Side-chain edits to a minibinder against endoribonuclease YbeY

The binder covers a broad surface of endoribonuclease YbeY from Mycoplasmopsis synoviae. The site runs from a hydrophobic loop, across strands bearing aromatic and acidic side chains, to a helix containing histidines. In the starting model, the 63-residue minibinder lays its own strands over this surface, and its C-terminal segment pairs with a target strand through backbone hydrogen bonds.

Target sequence: MVKNTNLINISTYKNDVIYFEKEMHEILNNFAKYFKINKQIILDVSIVSSYTSRKLNFEYRQKDKTTDILSFGYDDFDLYDKMPFLNLGELVICNNKIKKQAIIFNHSIKREFLYLFTHGLVHLYGYDHQSEKEKKEMDFIVDSIFNPLKITRND

Starting binder sequence: NIYEAIKKRAYENLDKLRLLKSQKLIADGKTYILDVVHFEGFEVYKVTVGNDIEFFVFKAREV

All structures and binding outcomes here are computational estimates, and none has been measured. Each step edits the baseline, meaning the best design up to that point, and is compared with it.

Step 1. E62P replaces a glutamate in the binder's fifth strand that forms a salt bridge with target Arg61 and both hydrogen-bonds to and rests against target Thr67. The variant is a far poorer predicted binder, and the baseline stands. No reliable bound arrangement emerges. Losing the glutamate's polar contacts is a likely cause, and proline may also distort the strand by restricting its backbone.

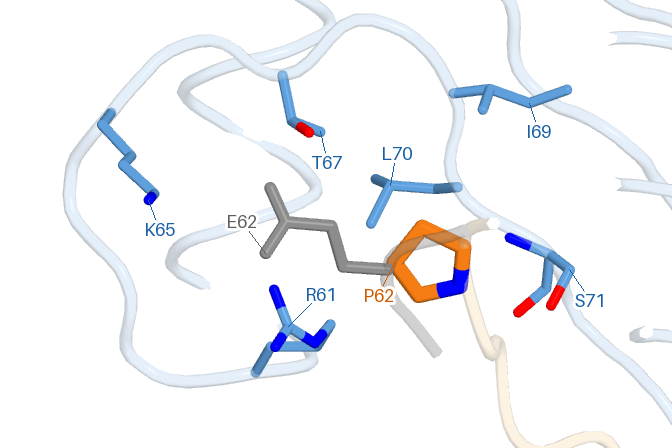
E62P is overlaid on the baseline pose near target Arg61, Lys65 and Thr67, with the old side chain gray, the new one orange and target residues blue. Throughout, dashed lines are the polar contacts of just the one model drawn; the text follows the consensus of the predictions, so the two can differ.

Step 2. F58I alters a binder loop residue whose ring lies against target Phe72, Gly73, Tyr74 and Gly89. The result is a poorer predicted binder and is set aside. Ile58 still reaches the aromatic residues but loses the glycines. Target Asp75 gains bonds to binder Lys7 and Val57 while losing its salt bridge to binder Arg61. A flat ring probably covers the shallow surface over the glycines better than a branched chain.

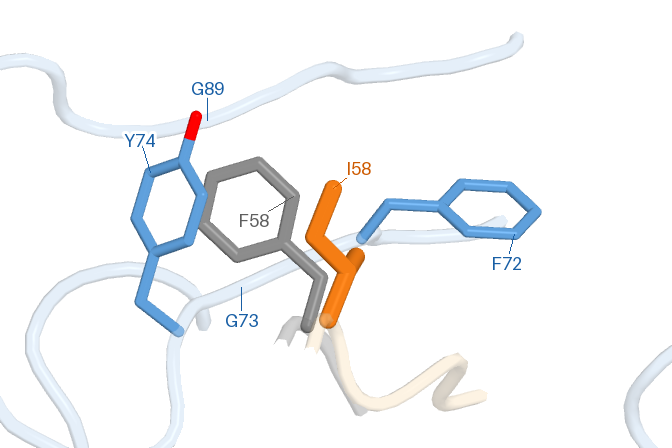
F58I is shown with target Phe72, Gly73, Tyr74 and Gly89.

Step 3. V63L lengthens the binder's C-terminal residue, which pairs its backbone with target Ile69 and nestles among Ile69, His119, Gly120 and His123. This gives a much poorer predicted binder, so Val63 stays. The variant cannot be placed on the target with confidence. The recess around valine may be too tight for leucine.

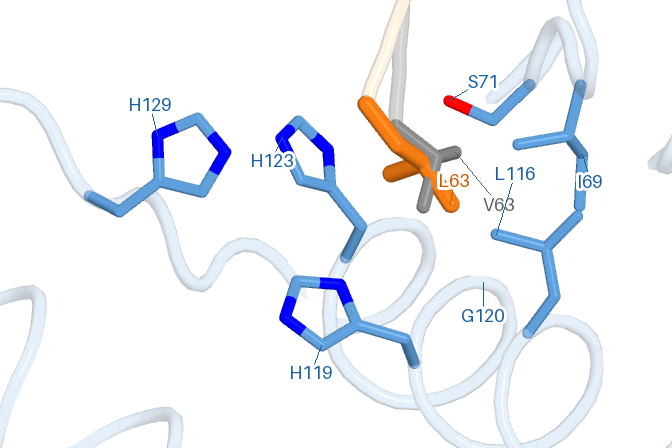
V63L is shown among target Ile69, His119, Gly120 and His123.

Step 4. E62Y puts an aromatic ring in place of the binder glutamate that engages target Arg61 and Thr67. The variant is a far poorer predicted binder and is dropped. Its position on the target is uncertain, so no new contacts can be assigned. Tyrosine generally suits strands, which suggests that loss of the carboxylate, common to this edit and the proline edit, matters in itself.

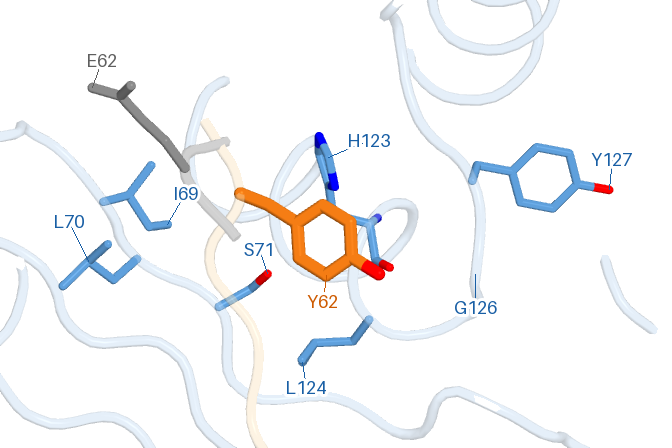
E62Y is overlaid on the baseline pose near target Ile69, Leu70, Ser71 and His123.

Step 5. E43Q neutralizes a glutamate in the binder's third strand that lies against target Tyr60 and Phe72, close to the like charge of target Glu90. The edit yields a better predicted binder and enters the baseline. Gln43 keeps the aromatic contacts. Elsewhere, binder Asp28 meets target Pro84, and binder Glu54 and Glu62 form salt bridges with target Lys82 and Lys65, respectively. The likely benefit is relief of repulsion with little change in shape or hydrogen-bonding ability.

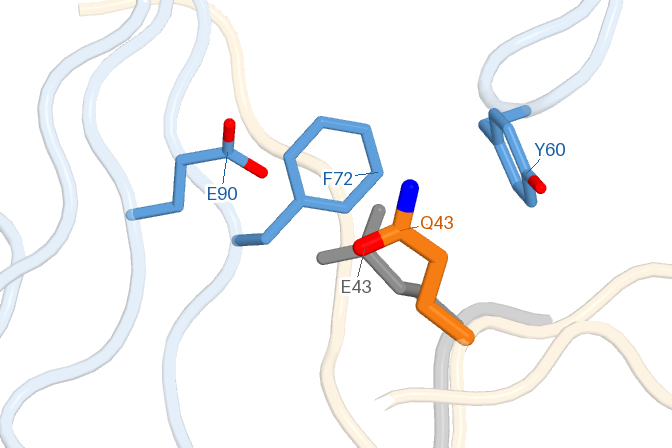
E43Q is shown with target Tyr60, Phe72 and Glu90.

Step 6. E54D shortens the acidic side chain in the binder's fourth strand that now pairs with target Lys82. The variant is a comparable predicted binder, and the baseline keeps Glu54. Asp54 loses the salt bridge and only grazes target Leu79, suggesting that this ion pair contributes little.

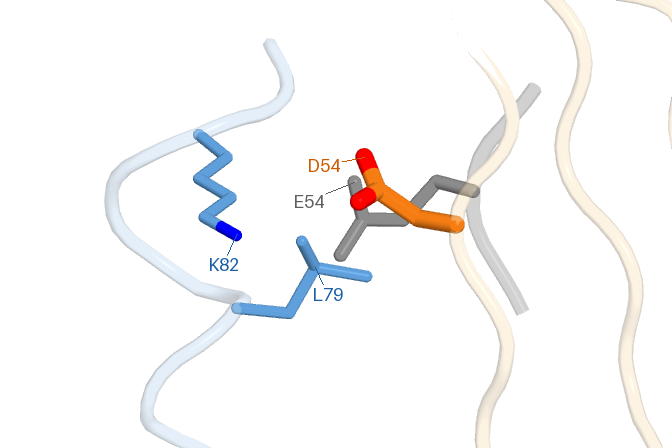
E54D is shown beside target Leu79 and Lys82.

Step 7. Q43L exchanges the binder amide lying against target Tyr60 and Phe72 for a hydrocarbon side chain. A poorer predicted binder results, and Gln43 remains. Leu43 touches the same rings, and binder Val63 gains contact with target Ser71, so the contacts do not explain the decline. A polar group may be better suited to a position so near target Glu90.

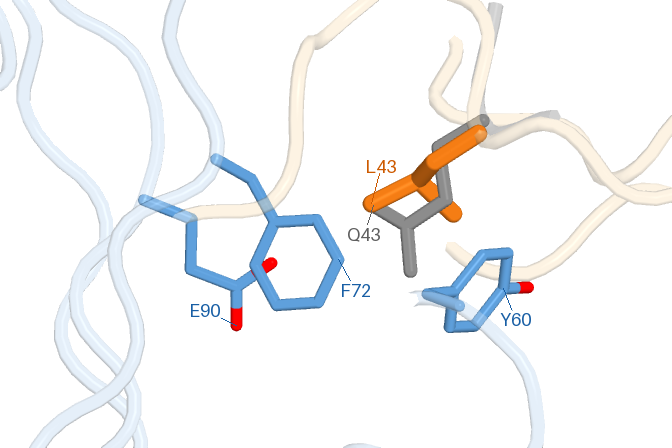
Q43L is shown with target Tyr60, Phe72 and Glu90.

Step 8. A27V enlarges a residue in the binder's first strand that touches Pro84 in the target's hydrophobic loop. This variant is a better predicted binder and becomes the baseline, with E43Q retained. Val27 still meets Pro84, while contacts from binder Asp28 to target Pro84 and from binder Phe56 to target Met83 disappear. No new partner accounts for the gain. Valine may cover the proline more fully or stabilize the strand, a conformation that β-branched residues favor.

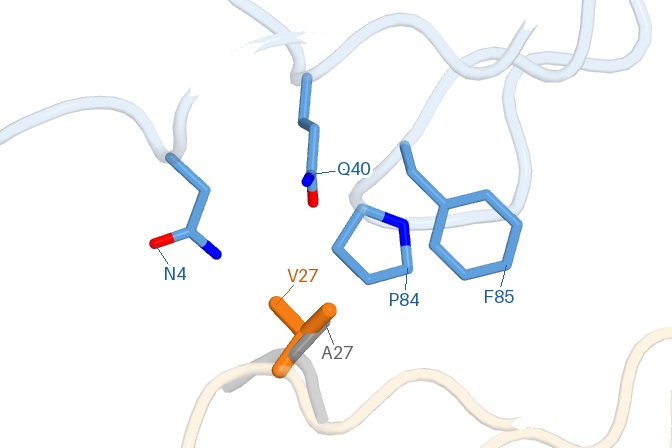
A27V is shown near target Asn4, Gln40, Pro84 and Phe85.

Step 9. Q43R introduces a positive charge where the binder's glutamine meets target Tyr60 and Phe72. The design is a poorer predicted binder and is not kept. Arg43 retains those contacts and forms a salt bridge with target Glu90, and binder His38 gains a hydrogen bond to target Glu59. However, binder Tyr3 and Tyr45 lose contact with target Asp75 and Tyr74, respectively. The cost of accommodating and partly desolvating a long, charged side chain may outweigh the new ion pair.

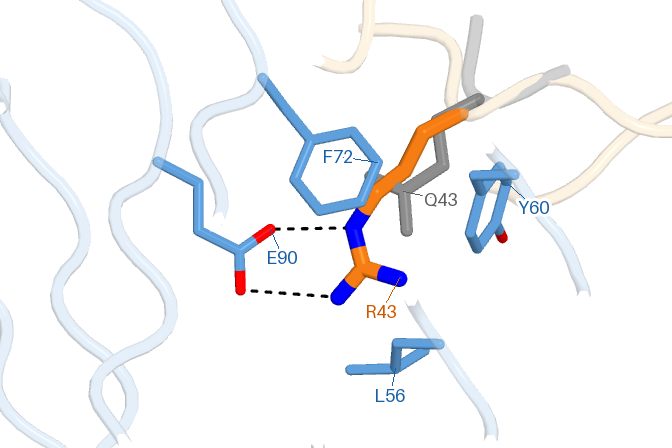
Q43R is shown with target Leu56, Tyr60, Phe72 and Glu90.

Step 10. F58Y adds a hydroxyl to the binder ring that covers target Phe72, Gly73, Tyr74 and Gly89. As a predicted binder the variant is about equal to the baseline, which retains Phe58. Tyr58 preserves the packing and hydrogen-bonds to target Asn87, but binder Tyr45 loses its own bond to Asn87, and binder Tyr3 leaves target Asp75. The edit appears to trade hydrogen bonds while conserving the useful ring.

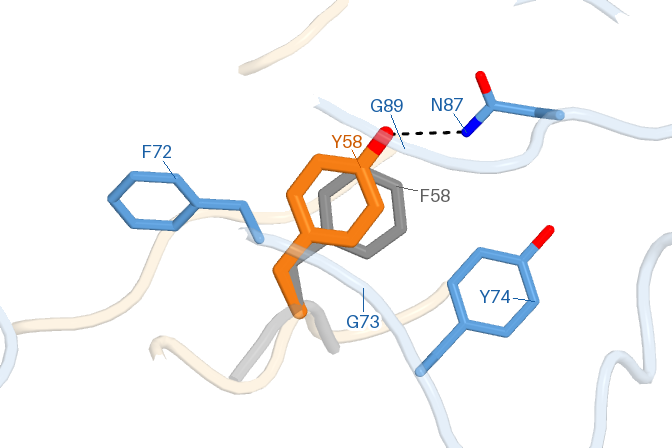
F58Y is shown with target Phe72, Gly73, Tyr74, Asn87 and Gly89.

Step 11. E62Y is made again, now on the baseline carrying E43Q+A27V. Here binder Glu62 engages target Arg61 and Thr67 but also sits near the like charge of target Asp68. The variant is once more a far poorer predicted binder and is discarded. The model offers no dependable placement for it. Any relief of repulsion seems small beside the loss of the glutamate's salt bridge and hydrogen bond.

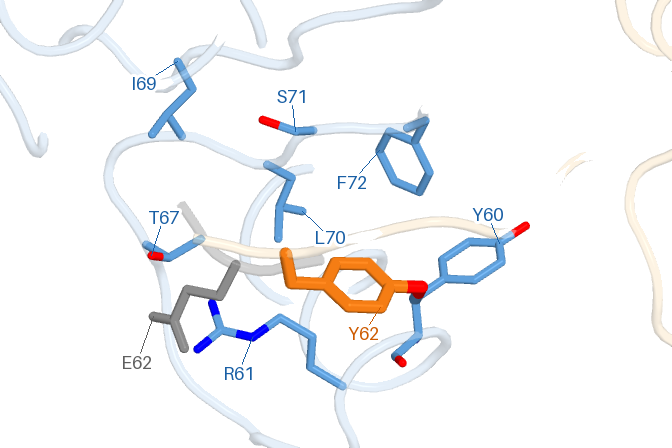
E62Y is shown near target Tyr60, Arg61, Thr67 and Ile69.

Step 12. R61E reverses a charge in the binder's fifth strand. Binder Arg61 bonds through its backbone to target Ser71, while its side chain hydrogen-bonds to the backbone of target Tyr74, pairs with Asp75 and leans on His123. The outcome is a better predicted binder, and the edit joins the baseline. Glu61 keeps the Ser71 bonds and His123 packing and adds a hydrogen bond to His123, although it lies near the like charge of target Asp128. Binder Lys59 no longer packs against target Asp75 but is salt-bridged to it. The histidine bond plausibly helps to outweigh the lost arginine contacts.

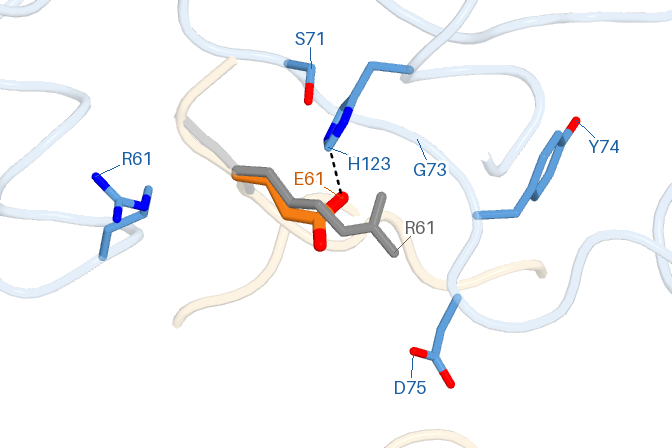
R61E is shown with target Ser71, Tyr74, Asp75 and His123.

Step 13. V47I extends a residue in the binder's third strand that rests on target Met83. The variant is a poorer predicted binder, so Val47 is retained. Ile47 reaches target Phe85 as well as Met83, but the salt bridge between binder Arg18 and target Glu59 is lost. The added bulk may shift the binder's sheet enough to disturb another part of the interface.

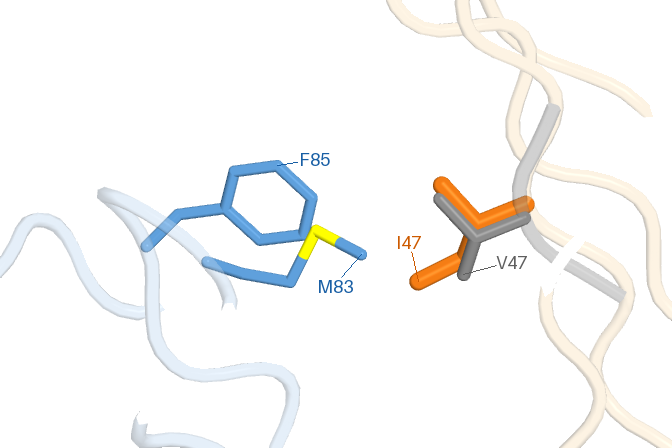
V47I is shown beside target Met83 and Phe85.

Step 14. L34A trims a leucine in the binder's second strand that contacts target Phe85. This leaves a similar predicted binder, and the baseline is unchanged. Ala34 has no consistent partner on the target. Binder Tyr45 exchanges target Tyr74 for Leu79 and Phe85, the backbone of binder Ile26 bonds to target Asn4, and binder Glu62 is no longer close to target Asp68. These adjustments may compensate for the missing leucine.

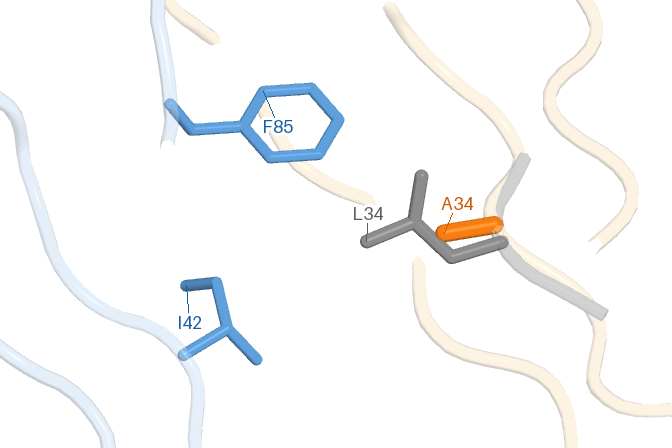
L34A is shown with target Ile42 and Phe85.

Step 15. L34I moves the branch point of the same binder side chain, which lies against target Phe85. It produces a poorer predicted binder, and Leu34 stays. Ile34 still touches Phe85, and binder Phe56 regains target Met83, but binder Tyr45 loses target Tyr74 and binder Lys59 loses its salt bridge with target Asp75. Since alanine is tolerated, the penalty probably reflects an awkward fit of the β-branched shape more than any shortage of hydrophobic contact.

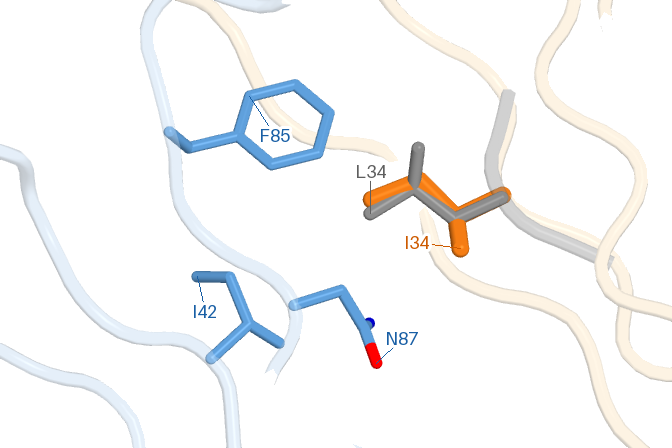
L34I is shown with target Ile42, Phe85 and Asn87.

Step 16. F42L replaces a ring in the binder's third strand that only brushes target Tyr60. The variant is a poorer predicted binder and is not adopted. Leu42 has similarly marginal contact with Tyr60. Binder Phe56 gains target Met83 and binder Glu61 is no longer near target Asp128, but the salt bridge from binder Lys59 to target Asp75 is lost. Local contacts do not explain the result; the phenylalanine may support the binder's own fold.

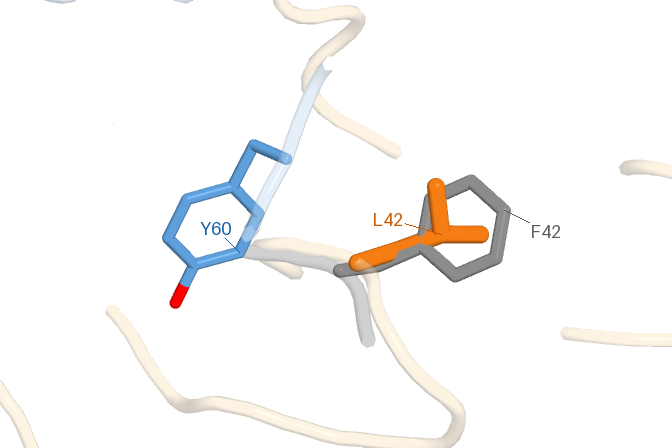
F42L is shown beside target Tyr60.

The best design overall is the baseline established in step 12, carrying E43Q+A27V+R61E. It is a far better predicted binder than the starting design, and its interface is modelled with confidence.

Final binder sequence: NIYEAIKKRAYENLDKLRLLKSQKLIVDGKTYILDVVHFEGFQVYKVTVGNDIEFFVFKAEEV

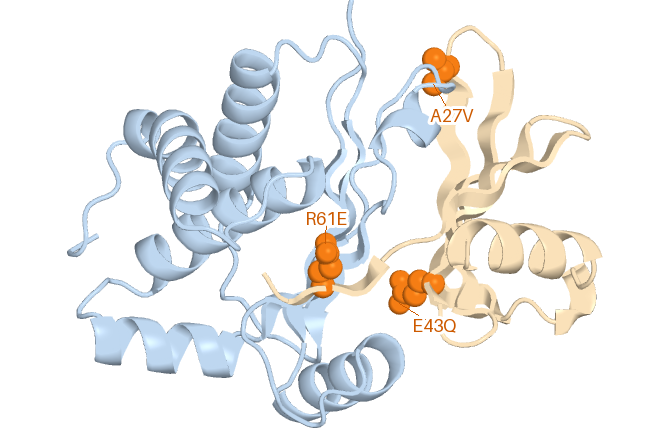
The whole final complex is shown with the target pale blue, the binder pale orange and the side chains changed by E43Q+A27V+R61E as orange spheres.

The predictions favor a binder whose C-terminal segment pairs with the backbone of target Ile69, Ser71 and Gly73. Along that segment they prefer glutamate at position 61 facing target His123, glutamate at 62 facing target Arg61 and Thr67, and a compact valine at 63. Proline or tyrosine at 62 and leucine at 63 bring the largest predicted losses. Binder position 58 is best served by an aromatic ring, either phenylalanine or tyrosine, over target Gly73 and Gly89.

Across the binder's sheet, the models favor neutral, polar glutamine at 43, beside target Tyr60, Phe72 and Glu90, over glutamate, arginine or leucine. Against the target loop from Met83 to Phe85, they prefer valine at binder positions 27 and 47, accept leucine or alanine at 34, and disfavor isoleucine at 34 or 47. Either acidic residue serves at 54, while phenylalanine is preferred to leucine at 42. An added salt bridge or hydrophobic contact does not by itself improve predicted binding, particularly when contacts elsewhere are lost.